# Reading a series of nanobody variants against a bacterial cupin domain protein

The target is a bacterial cupin domain protein: MLIDFEQLDETEIKNFYGGTQSTYARMFADESNRIMRGRLAPGASIGPHTHETGSEIIFILSGTGKAFCGGATEALTPGMCHYCPKGHTHSLTADGAEALVFFAVVPQQ

The starting nanobody, numbered sequentially rather than by an antibody scheme, is: QLQLVESGGGLVQAGGSMRLSCAASRNVNLLTYGWHRQAPGKQRELVAKILEVFTEYADSVKGRFTISRDNTKNTVYLQMNSLKVEDTAVYYCAAYNESTKADYWGQGTQVTVSS

The predicted pose of the binder on its target:
Amino acid sequence: MLIDFEQLDETEIKNFYGGTQSTYARMFADESNRIMRGRLAPGASIGPHTHETGSEIIFILSGTGKAFCGGATEALTPGMCHYCPKGHTHSLTADGAEALVFFAVVPQQ
Amino acid sequence: QLQLVESGGGLVQAGGSMRLSCAASRNVNLLTYGWHRQAPGKQRELVAKILEVFTEYADSVKGRFTISRDNTKNTVYLQMNSLKVEDTAVYYCAAYNESTKADYWGQGTQVTVSS
């Protein structure tokens, strides 16, 4: 199966999990995974949330940001992978001058 | 293959309440779910969607209808309150492989609101 994000519509999710501004996402999901390419404009964020039935894997494609997870702040740059294990709470903020663009998977566990 | 089966439809008086259920054949808590409806001679329209905790509603049903889900039962609900005659339609459950495109449809359940 090929997932071509350019053929998926971009959905605006305002104040995702209580964050600032919007998350723009191109998403595909099945019974096992949610798979997306997302972007946050400078200063936008996805608020704190807990993955109770799975985890989240976020690979940074461009821009810079930070994640808060497991009591630590993680600086994120392109090529880095943020991993939120099952049962953990995390958030994501775009903190650079350019959009934070990322690939993410939410696997069910 | 994911199958969606609606239940809970029927006849109800205007001003009444009804809850529709949509049973999914698998545990697919990662999908977006929606309710659509089609009145006779009308196009099918989105009524409500749910992605995790995020919900959207058609303007015509805001404040009267509530979409929810129970992942332990693989079931999505549409609670319909303050029903009006114009709510009469076949109600379809849908699930979305893509955030904006419904790929799975139930067979529908009739809701008839009498005055």
């Amino acid at each position: 199966m090929l997932i071509d994000f350019e053929q998926l519509d971009e959905t605006e999710i305002k104040n995702f999990y209580g964050g600032t501004q919007s998350t723009y996402a191109r998403m595909f999901a099945d019974e096992s995974n949610r798979i997306m390419r997302g972007r946050l404009a400078p200063g936008a964020s996805i608020g704190p949330h807990t993955h109770e039935t799975g985890s989240e894997i976020i690979f940074i494609l461009s821009g810079t940001g930070k994640a808060f997870c497991g009591g630590a702040t993680e600086a994120l740059t392109p090529g880095m992978c943020h991993y939120c294990p099952k049962g953990h709470t995390h958030s994501l903020t775009a903190d650079g001058a350019e959009a934070l663009v990322f690939f993410a998977v939410v696997p069910q566990q | 293959q994911l199958q969606l089966v609606e239940s809970g439809g029927g006849l109800v008086q205007a001003g009444g309440s009804m809850r529709l259920s949509c049973a999914a054949s698998r545990n697919v808590n990662l999908l977006t779910y929606g309710w659509h409806r089609q009145a006779p001679g009308k196009q099918r329209e989105l009524v409500a969607k749910i992605l995790e905790v995020f919900t959207e509603y058609a303007d015509s049903v805001k404040g009267r209808f509530t979409i929810s889900r129970d992942n332990t039962k693989n079931t999505v609900y549409l609670q319909m309150n303050s029903l009006k005659v114009e709510d009469t339609a076949v109600y379809y459950c849908a699930a979305y492989n893509e955030s904006t495109k419904a790929d799975y449809w139930g067979q529908g359940t009739q809701v008839t609101v009498s005055s």

Every structure here is computed rather than measured, as is every verdict on whether a change helps, harms or preserves binding.

## 1. Binder positions 27 and 31

Relative to the starting design, changing asparagine 27 to histidine and leucine 31 to isoleucine makes the predicted interaction far weaker. Both sit in CDR1, the first binding loop. Asn27 has no steady partner, while Leu31 rests against the target's Ala29 and Asp30. The mutant cannot be placed on the target with confidence, so there are no new contacts to read, and this pair alone cannot tell us which substitution is responsible. The starting design remains the current lead.

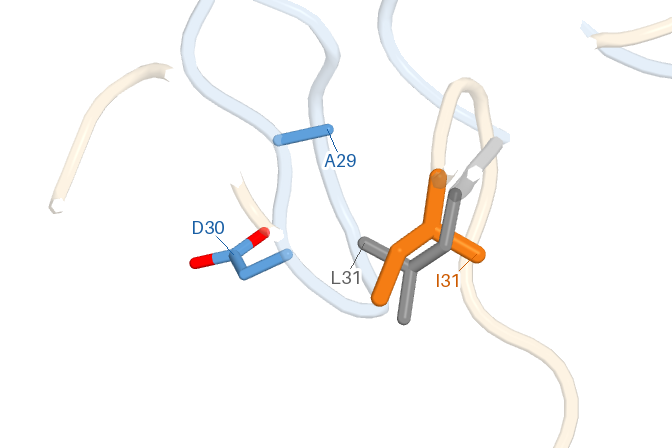
Leucine 31 to isoleucine is overlaid on the earlier pose, with the old side chain in gray, the new one in orange and target Ala29 and Asp30 in blue. Each close-up shows one of several predicted models, with close polar atoms joined by dashes; the discussion ignores those that don't recur across predictions.

## 2. Binder position 99

Serine 99 to alanine, in CDR3, seems not to matter for predicted binding. The serine hydrogen bonds to target Thr11 and touches Met27, whereas alanine, lacking the hydroxyl, lies against target Met1, Phe28 and Asp30. Other contacts shift too: binder Asn97 loses its backbone hydrogen bond with target Ala29, while binder Asn27 gains a hydrogen bond to target Gln108. The gains and losses may roughly cancel, and the substitution is not kept.

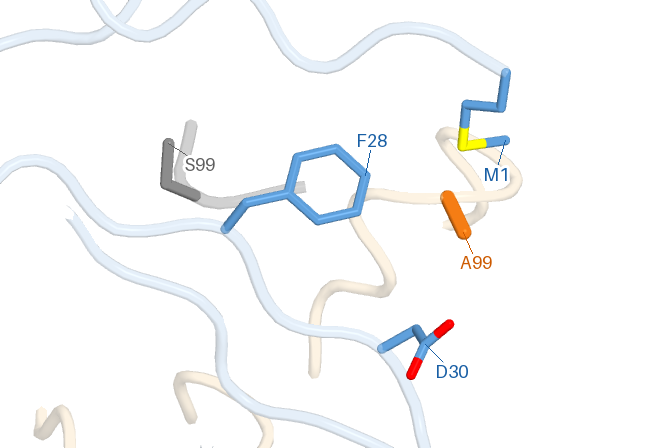
Serine 99 to alanine is shown near target Met1, Phe28 and Asp30, with the old binder overlaid on the new pose.

## 3. Binder position 27

The way I read the prediction, asparagine 27 to histidine alone is a large loss for binding. No reliable bound arrangement emerges, and since Asn27 has no steady contact to lose, the contacts do not explain why. We do learn that the histidine is enough to account for the first mutant's result, which leaves isoleucine at 31 unjudged. The current lead stays.

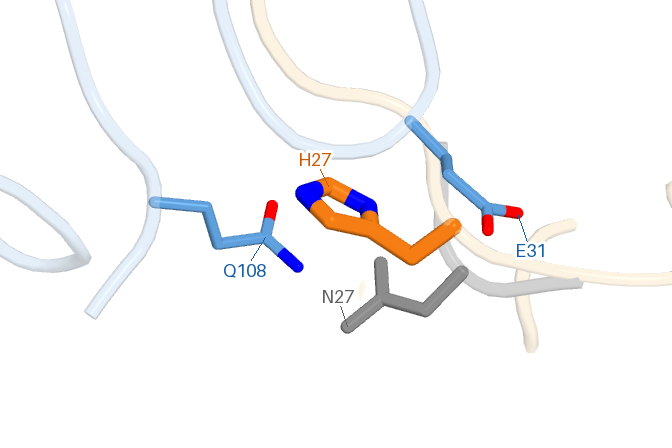
Asparagine 27 to histidine is overlaid on the earlier pose beside target Glu31 and Gln108.

## 4. Binder position 52

The thing to know about glutamate 52 to isoleucine is that it greatly weakens the modelled interaction. This CDR2 glutamate forms a salt bridge with target Arg34 and a hydrogen bond with target Tyr17. Isoleucine's hydrocarbon side chain can do neither, which is probably why the mutant finds no convincing fit. Glu52 is retained.

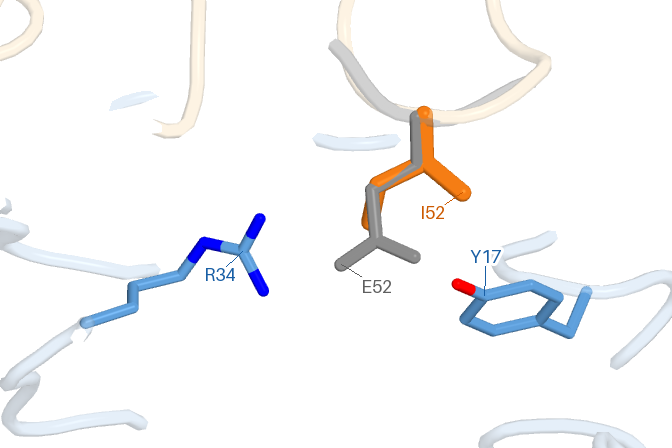
Glutamate 52 to isoleucine is overlaid on the earlier pose beside target Tyr17 and Arg34.

## 5. Binder positions 52 and 99

Compared with the current lead, glutamate 52 to serine with serine 99 to leucine makes predicted binding much weaker. Serine at 52 is short and uncharged, so it cannot keep the salt bridge to target Arg34, and leucine at 99 has no hydroxyl to offer target Thr11. The complex is too uncertain to inspect. Losing the glutamate is a plausible cause given the previous mutant, but the leucine may contribute. Neither is kept.

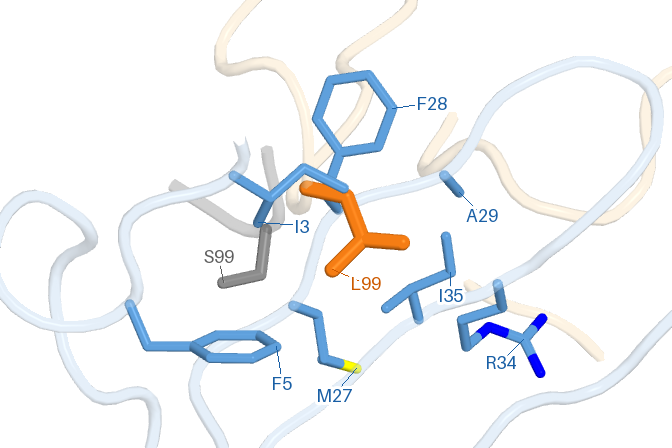
Serine 99 to leucine is overlaid on the earlier pose among target residues including Met27, Phe28 and Ala29.

## 6. Binder positions 30 and 98

Leucine 30 to histidine with glutamate 98 to phenylalanine seems to hurt predicted binding badly. In the current lead, Leu30 of CDR1 nestles against target Ser32, Asn33 and Gln108, and its backbone hydrogen bonds to target Arg34. Glu98 of CDR3 touches target Leu8. Either new ring might fit poorly where a more flexible side chain sits, but with no trustworthy pose and no single substitutions to compare, we cannot say which. Both are dropped.

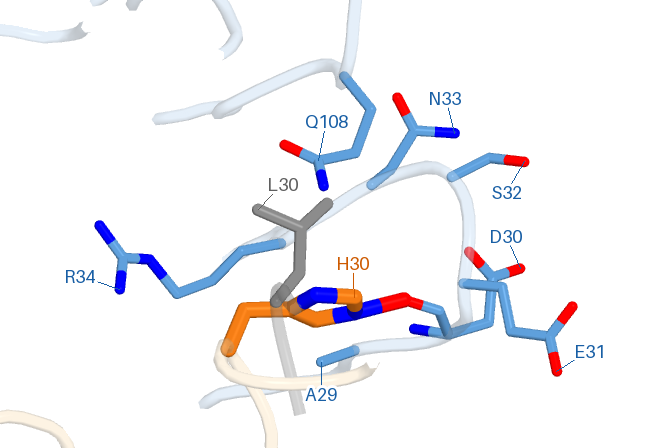
Leucine 30 to histidine is shown with target Ala29 through Arg34 and Gln108.

## 7. Binder positions 26 and 97

As I see it, arginine 26 to tyrosine with asparagine 97 to tyrosine is a heavy loss for computed binding. Arg26 in CDR1 makes a salt bridge with target Glu31, which neutral tyrosine cannot replace. Asn97 in CDR3 lies against target Phe28 and pairs backbone to backbone with target Ala29, a close approach that a large ring could disturb. Either could explain why this mutant has no dependable placement, and the current lead stands.

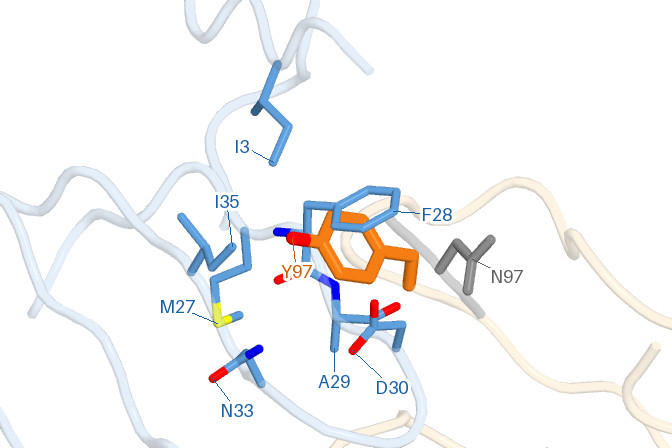
Asparagine 97 to tyrosine is overlaid on the earlier pose near target residues including Phe28, Ala29 and Asp30.

## 8. Binder position 96

What matters about tyrosine 96 to tryptophan is that it sharply weakens the predicted interaction. Tyr96, in CDR3, makes no steady contact with the target, yet the mutant yields no credible complex, so contacts offer no explanation. Perhaps the larger ring disturbs the shape of the loop that carries binder Asn97. Tyr96 stays.

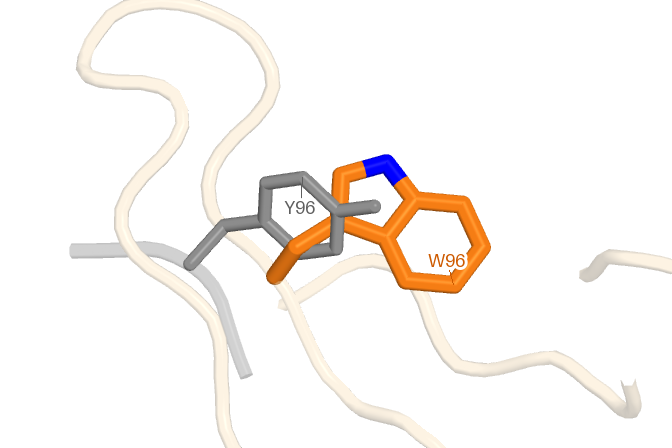
Tyrosine 96 to tryptophan is shown with no target residue close enough to draw.

## 9. Binder position 99

Relative to the current lead, serine 99 to phenylalanine makes the modelled interaction weaker. It removes the hydroxyl that bonds to target Thr11, and the mutant's position on the target is uncertain. Alanine also lacks that hydroxyl and is tolerated, so the bulk of the ring is the likelier problem. The serine is kept.

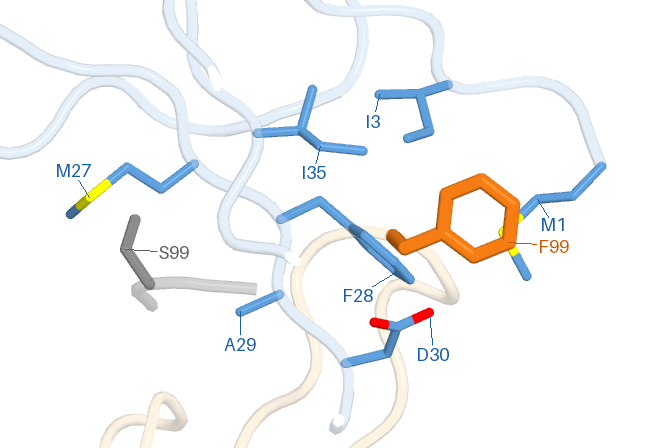
Serine 99 to phenylalanine is overlaid on the earlier pose among target residues including Met1, Met27 and Phe28.

## 10. Binder position 31

Leucine 31 to asparagine appears to do severe harm to predicted binding. Leucine packs against target Ala29 and Asp30, while the asparagine mutant settles into no clear pose. The two side chains are similar in size, but asparagine is polar and costly to pull out of water, which suggests that this spot needs a nonpolar surface. The current lead is unchanged.

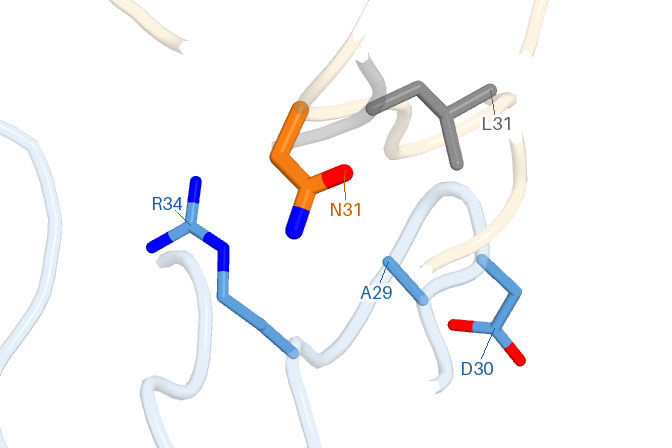
Leucine 31 to asparagine is overlaid on the earlier pose beside target Ala29, Asp30 and Arg34.

## 11. Binder positions 27 and 29

I read asparagine 27 to leucine with asparagine 29 to serine as a large predicted loss for binding. Asn27 has no stable partner, and Asn29 only grazes target Arg34, Thr53 and Gln108. Such light contacts do not explain why the mutant cannot be reliably placed. The histidine result makes position 27 a suspect, but leucine is not tested alone. Neither substitution goes forward.

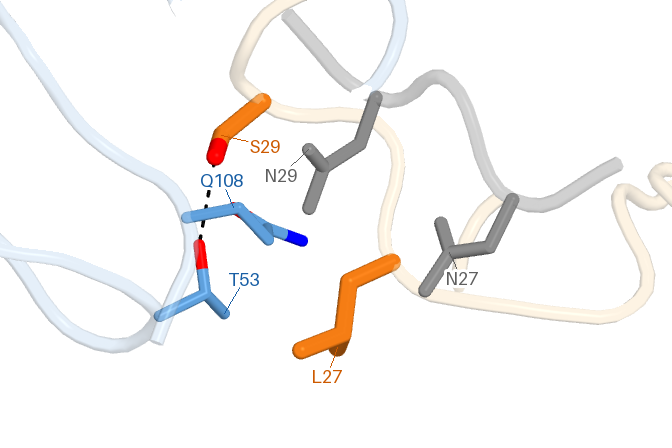
Asparagine 29 to serine and asparagine 27 to leucine are shown with target Thr53 and Gln108.

## 12. Binder position 98

The thing to know about glutamate 98 to threonine is that it strengthens the predicted interaction. Both side chains touch target Leu8. The visible change is next door, where binder Ser99 moves its hydrogen bond from target Thr11 to the backbone of target Asp9. The short, branched threonine may settle CDR3, or removing a negative charge near the acidic target Asp9 may help. This mutant becomes the current lead.

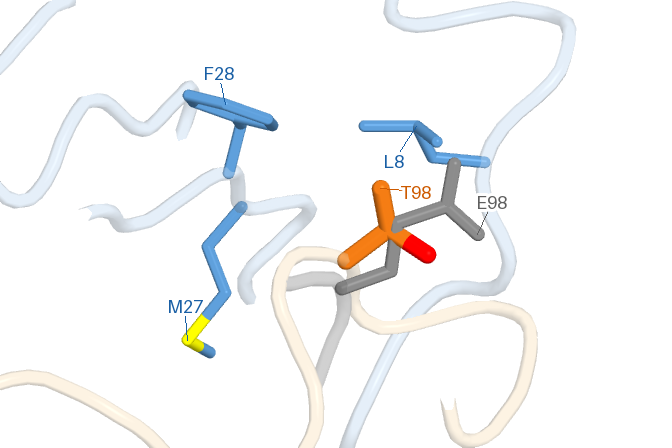
Glutamate 98 to threonine is shown with target Leu8, Met27 and Phe28.

## 13. Binder positions 51 and 54

Against the current lead, leucine 51 to phenylalanine with phenylalanine 54 to valine makes predicted binding neither stronger nor weaker. Both are in CDR2. Leu51 touches target Met27, and Phe51 extends this to target Ile13 and Arg34, while position 54 trades target Ile13 for Phe16.

Elsewhere, binder Asn27 and Asn29 gain hydrogen bonds to target Gln108 and Thr53, respectively. However, binder Val28 leaves target Glu31, and binder Ser99 loses its bonds to the backbone of target Asp9 and Met27. These changes may offset one another, and the pair is not adopted.

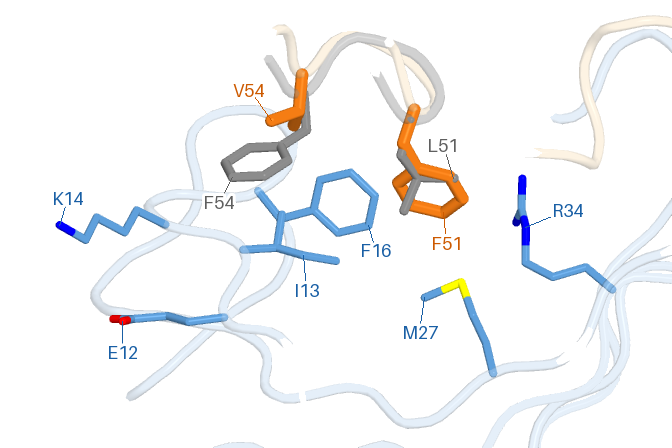
Leucine 51 to phenylalanine and phenylalanine 54 to valine are shown with target residues including Ile13, Phe16, Met27 and Arg34.

## 14. Binder positions 33 and 51

Tyrosine 33 to methionine with leucine 51 to phenylalanine seems to help predicted binding. Where Leu51 reaches only target Met27, Phe51 spans Ile13, Phe16, Met27 and Arg34, a largely nonpolar patch that should suit an aromatic ring. Position 33, in CDR1, has no steady target contact before or after, so any effect there is presumably indirect.

Binder Asn27 gains a hydrogen bond to target Gln108 and binder Leu30 now leans on target Arg34, while binder Val28 and Ser99 lose the same contacts as in the previous mutant. It is tempting to credit the ring, but this result belongs to the pair. Both substitutions join Thr98 in the current lead.

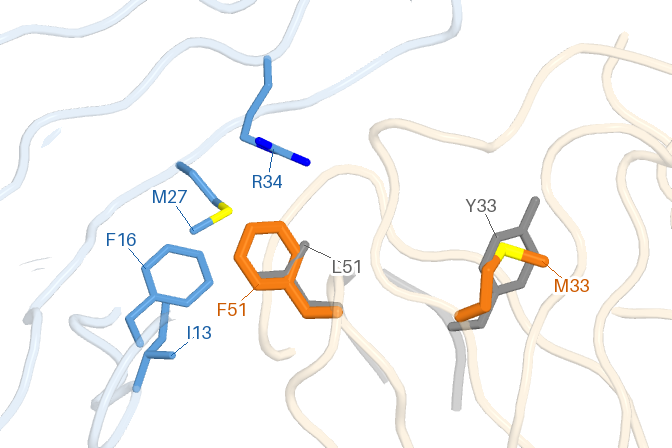
Leucine 51 to phenylalanine and tyrosine 33 to methionine are shown with target Ile13, Phe16, Met27 and Arg34.

## 15. Binder position 99

The way I see it, serine 99 to alanine in this new background is a non-event for predicted binding. Ser99 now simply rests against target Thr11, and alanine does the same. As in the second mutant, the hydroxyl looks dispensable when the side chain stays small. The current lead keeps its serine.

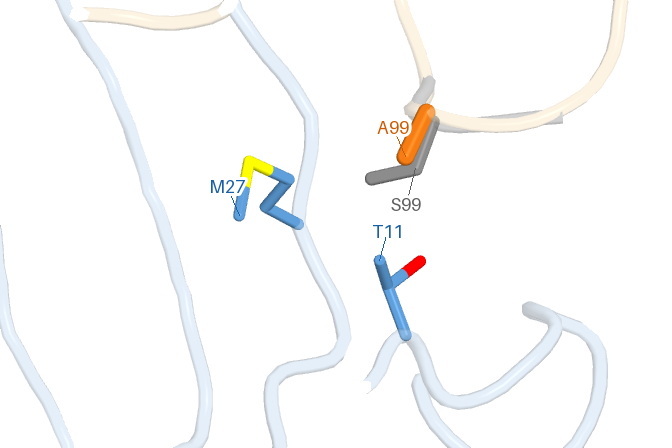
Serine 99 to alanine is shown with target Thr11 and Met27.

## 16. Binder position 27

The point about asparagine 27 to tyrosine is that it leaves modelled binding about where it is. Asn27 now touches target Glu31 and hydrogen bonds to target Gln108, whereas tyrosine only brushes them. Binder Asn29 picks up hydrogen bonds to target Thr53 and Gln108, which may compensate. So the earlier histidine result is no general ban on rings here, although the surrounding design has also changed. The tyrosine is not carried forward.

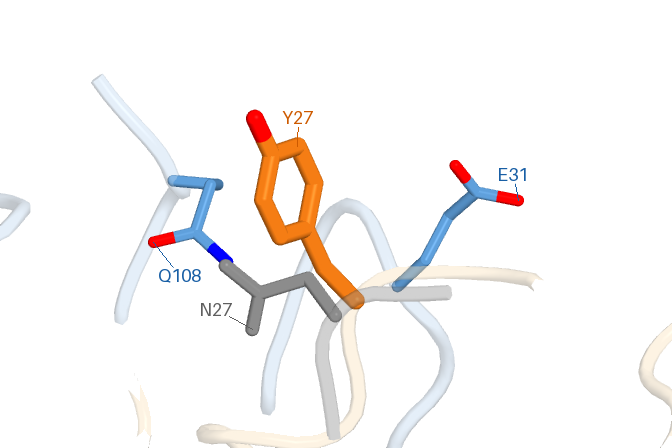
Asparagine 27 to tyrosine is shown with target Glu31 and Gln108.

## 17. Binder position 30

Relative to the current lead, leucine 30 to phenylalanine makes the predicted interaction weaker. Leucine sits against target Asn33, Arg34, Val106 and Gln108. Phenylalanine keeps these neighbors and adds Ser32 and Pro107, but its backbone no longer hydrogen bonds to target Arg34, and binder Asn27 loses its bond to target Gln108. The ring probably nudges CDR1 out of position, so touching more of the target need not mean fitting it better. Leu30 stays.

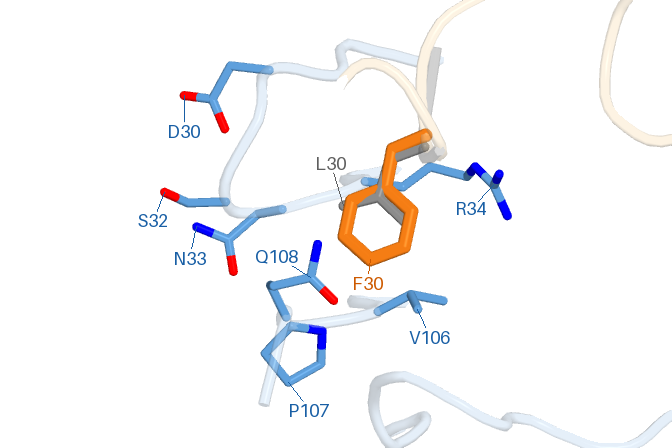
Leucine 30 to phenylalanine is shown with target residues including Asn33, Arg34, Val106, Pro107 and Gln108.

## 18. Binder position 54

Phenylalanine 54 to valine, on its own, appears to help computed binding. Phe54 touches target Ile13, while the smaller valine meets target Phe16. A compact nonpolar side chain may fit better now that binder Phe51 covers target Ile13. This mutant becomes the current lead.

Notice that it differs from the thirteenth mutant, which brings no predicted gain, only by having methionine at 33. That suggests Met33 contributes without steadily touching the target, perhaps by changing how CDR2 is supported.

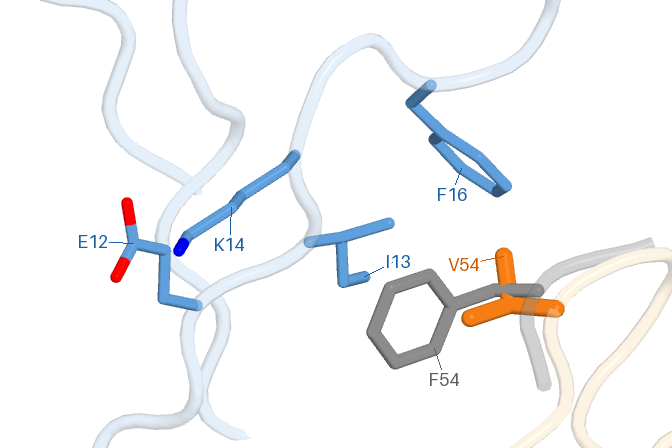
Phenylalanine 54 to valine is shown with target Glu12, Ile13, Lys14 and Phe16.

## 19. Binder position 29

To my eye, asparagine 29 to glutamine makes no real difference to predicted binding. Asn29 skims target Arg34, Thr53 and Gln108, and the longer glutamine reaches far enough to hydrogen bond with Thr53. Meanwhile, binder Asn27 loses its bond to target Gln108, so the exchange may be an even one. The current lead is retained.

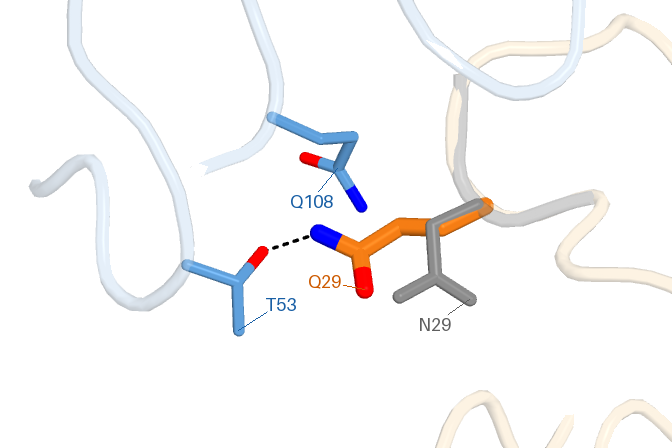
Asparagine 29 to glutamine is shown with target Thr53 and Gln108.

## The final design and what the target wants

The best design in the series is the eighteenth mutant, which carries tyrosine 33 to methionine, leucine 51 to phenylalanine, phenylalanine 54 to valine and glutamate 98 to threonine. Its predicted binding ranks far above that of the start, and its interface is modelled with confidence.

Its sequence is: QLQLVESGGGLVQAGGSMRLSCAASRNVNLLTMGWHRQAPGKQRELVAKIFEVVTEYADSVKGRFTISRDNTKNTVYLQMNSLKVEDTAVYYCAAYNTSTKADYWGQGTQVTVSS

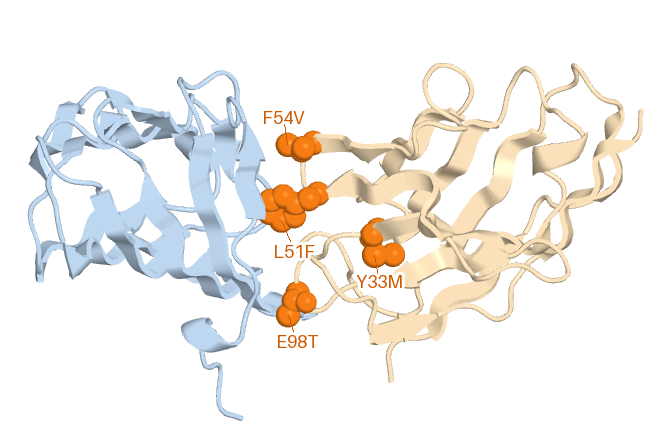
The whole final complex is shown with the target in pale blue, the binder in pale orange and the side chains that differ from the start as orange spheres.

In CDR1, the predictions favor medium-sized nonpolar side chains at 30 and 31. Leu30 fits against target Asn33, Arg34, Val106 and Gln108 while keeping its backbone bond to Arg34, and binder Leu31 covers target Ala29 and Asp30. Beside them, the best design keeps a positive Arg26 paired with target Glu31 and a polar Asn27 bonded to target Gln108.

In CDR2, they favor a negative Glu52 facing target Arg34 and Tyr17, flanked by nonpolar residues. These are an aromatic Phe51 across the target's Ile13, Phe16, Met27 and Arg34 patch, binder Val53 on target Tyr17, and a compact binder Val54 on target Phe16. This arrangement fares best with methionine at binder position 33.

In CDR3, they favor threonine over glutamate at 98 and a small residue at 99, with binder Asn97 pairing with the backbone of target Ala29 and binder Thr100 hydrogen bonding to target Asp9.

The predictions argue against removing the binder's charge at 52, putting a polar asparagine at 31, or placing a bulky phenylalanine at 30 or 99. They also disfavor histidine at 27 and tryptophan at 96 in the starting design, so a position without a steady target contact should not be assumed free to change.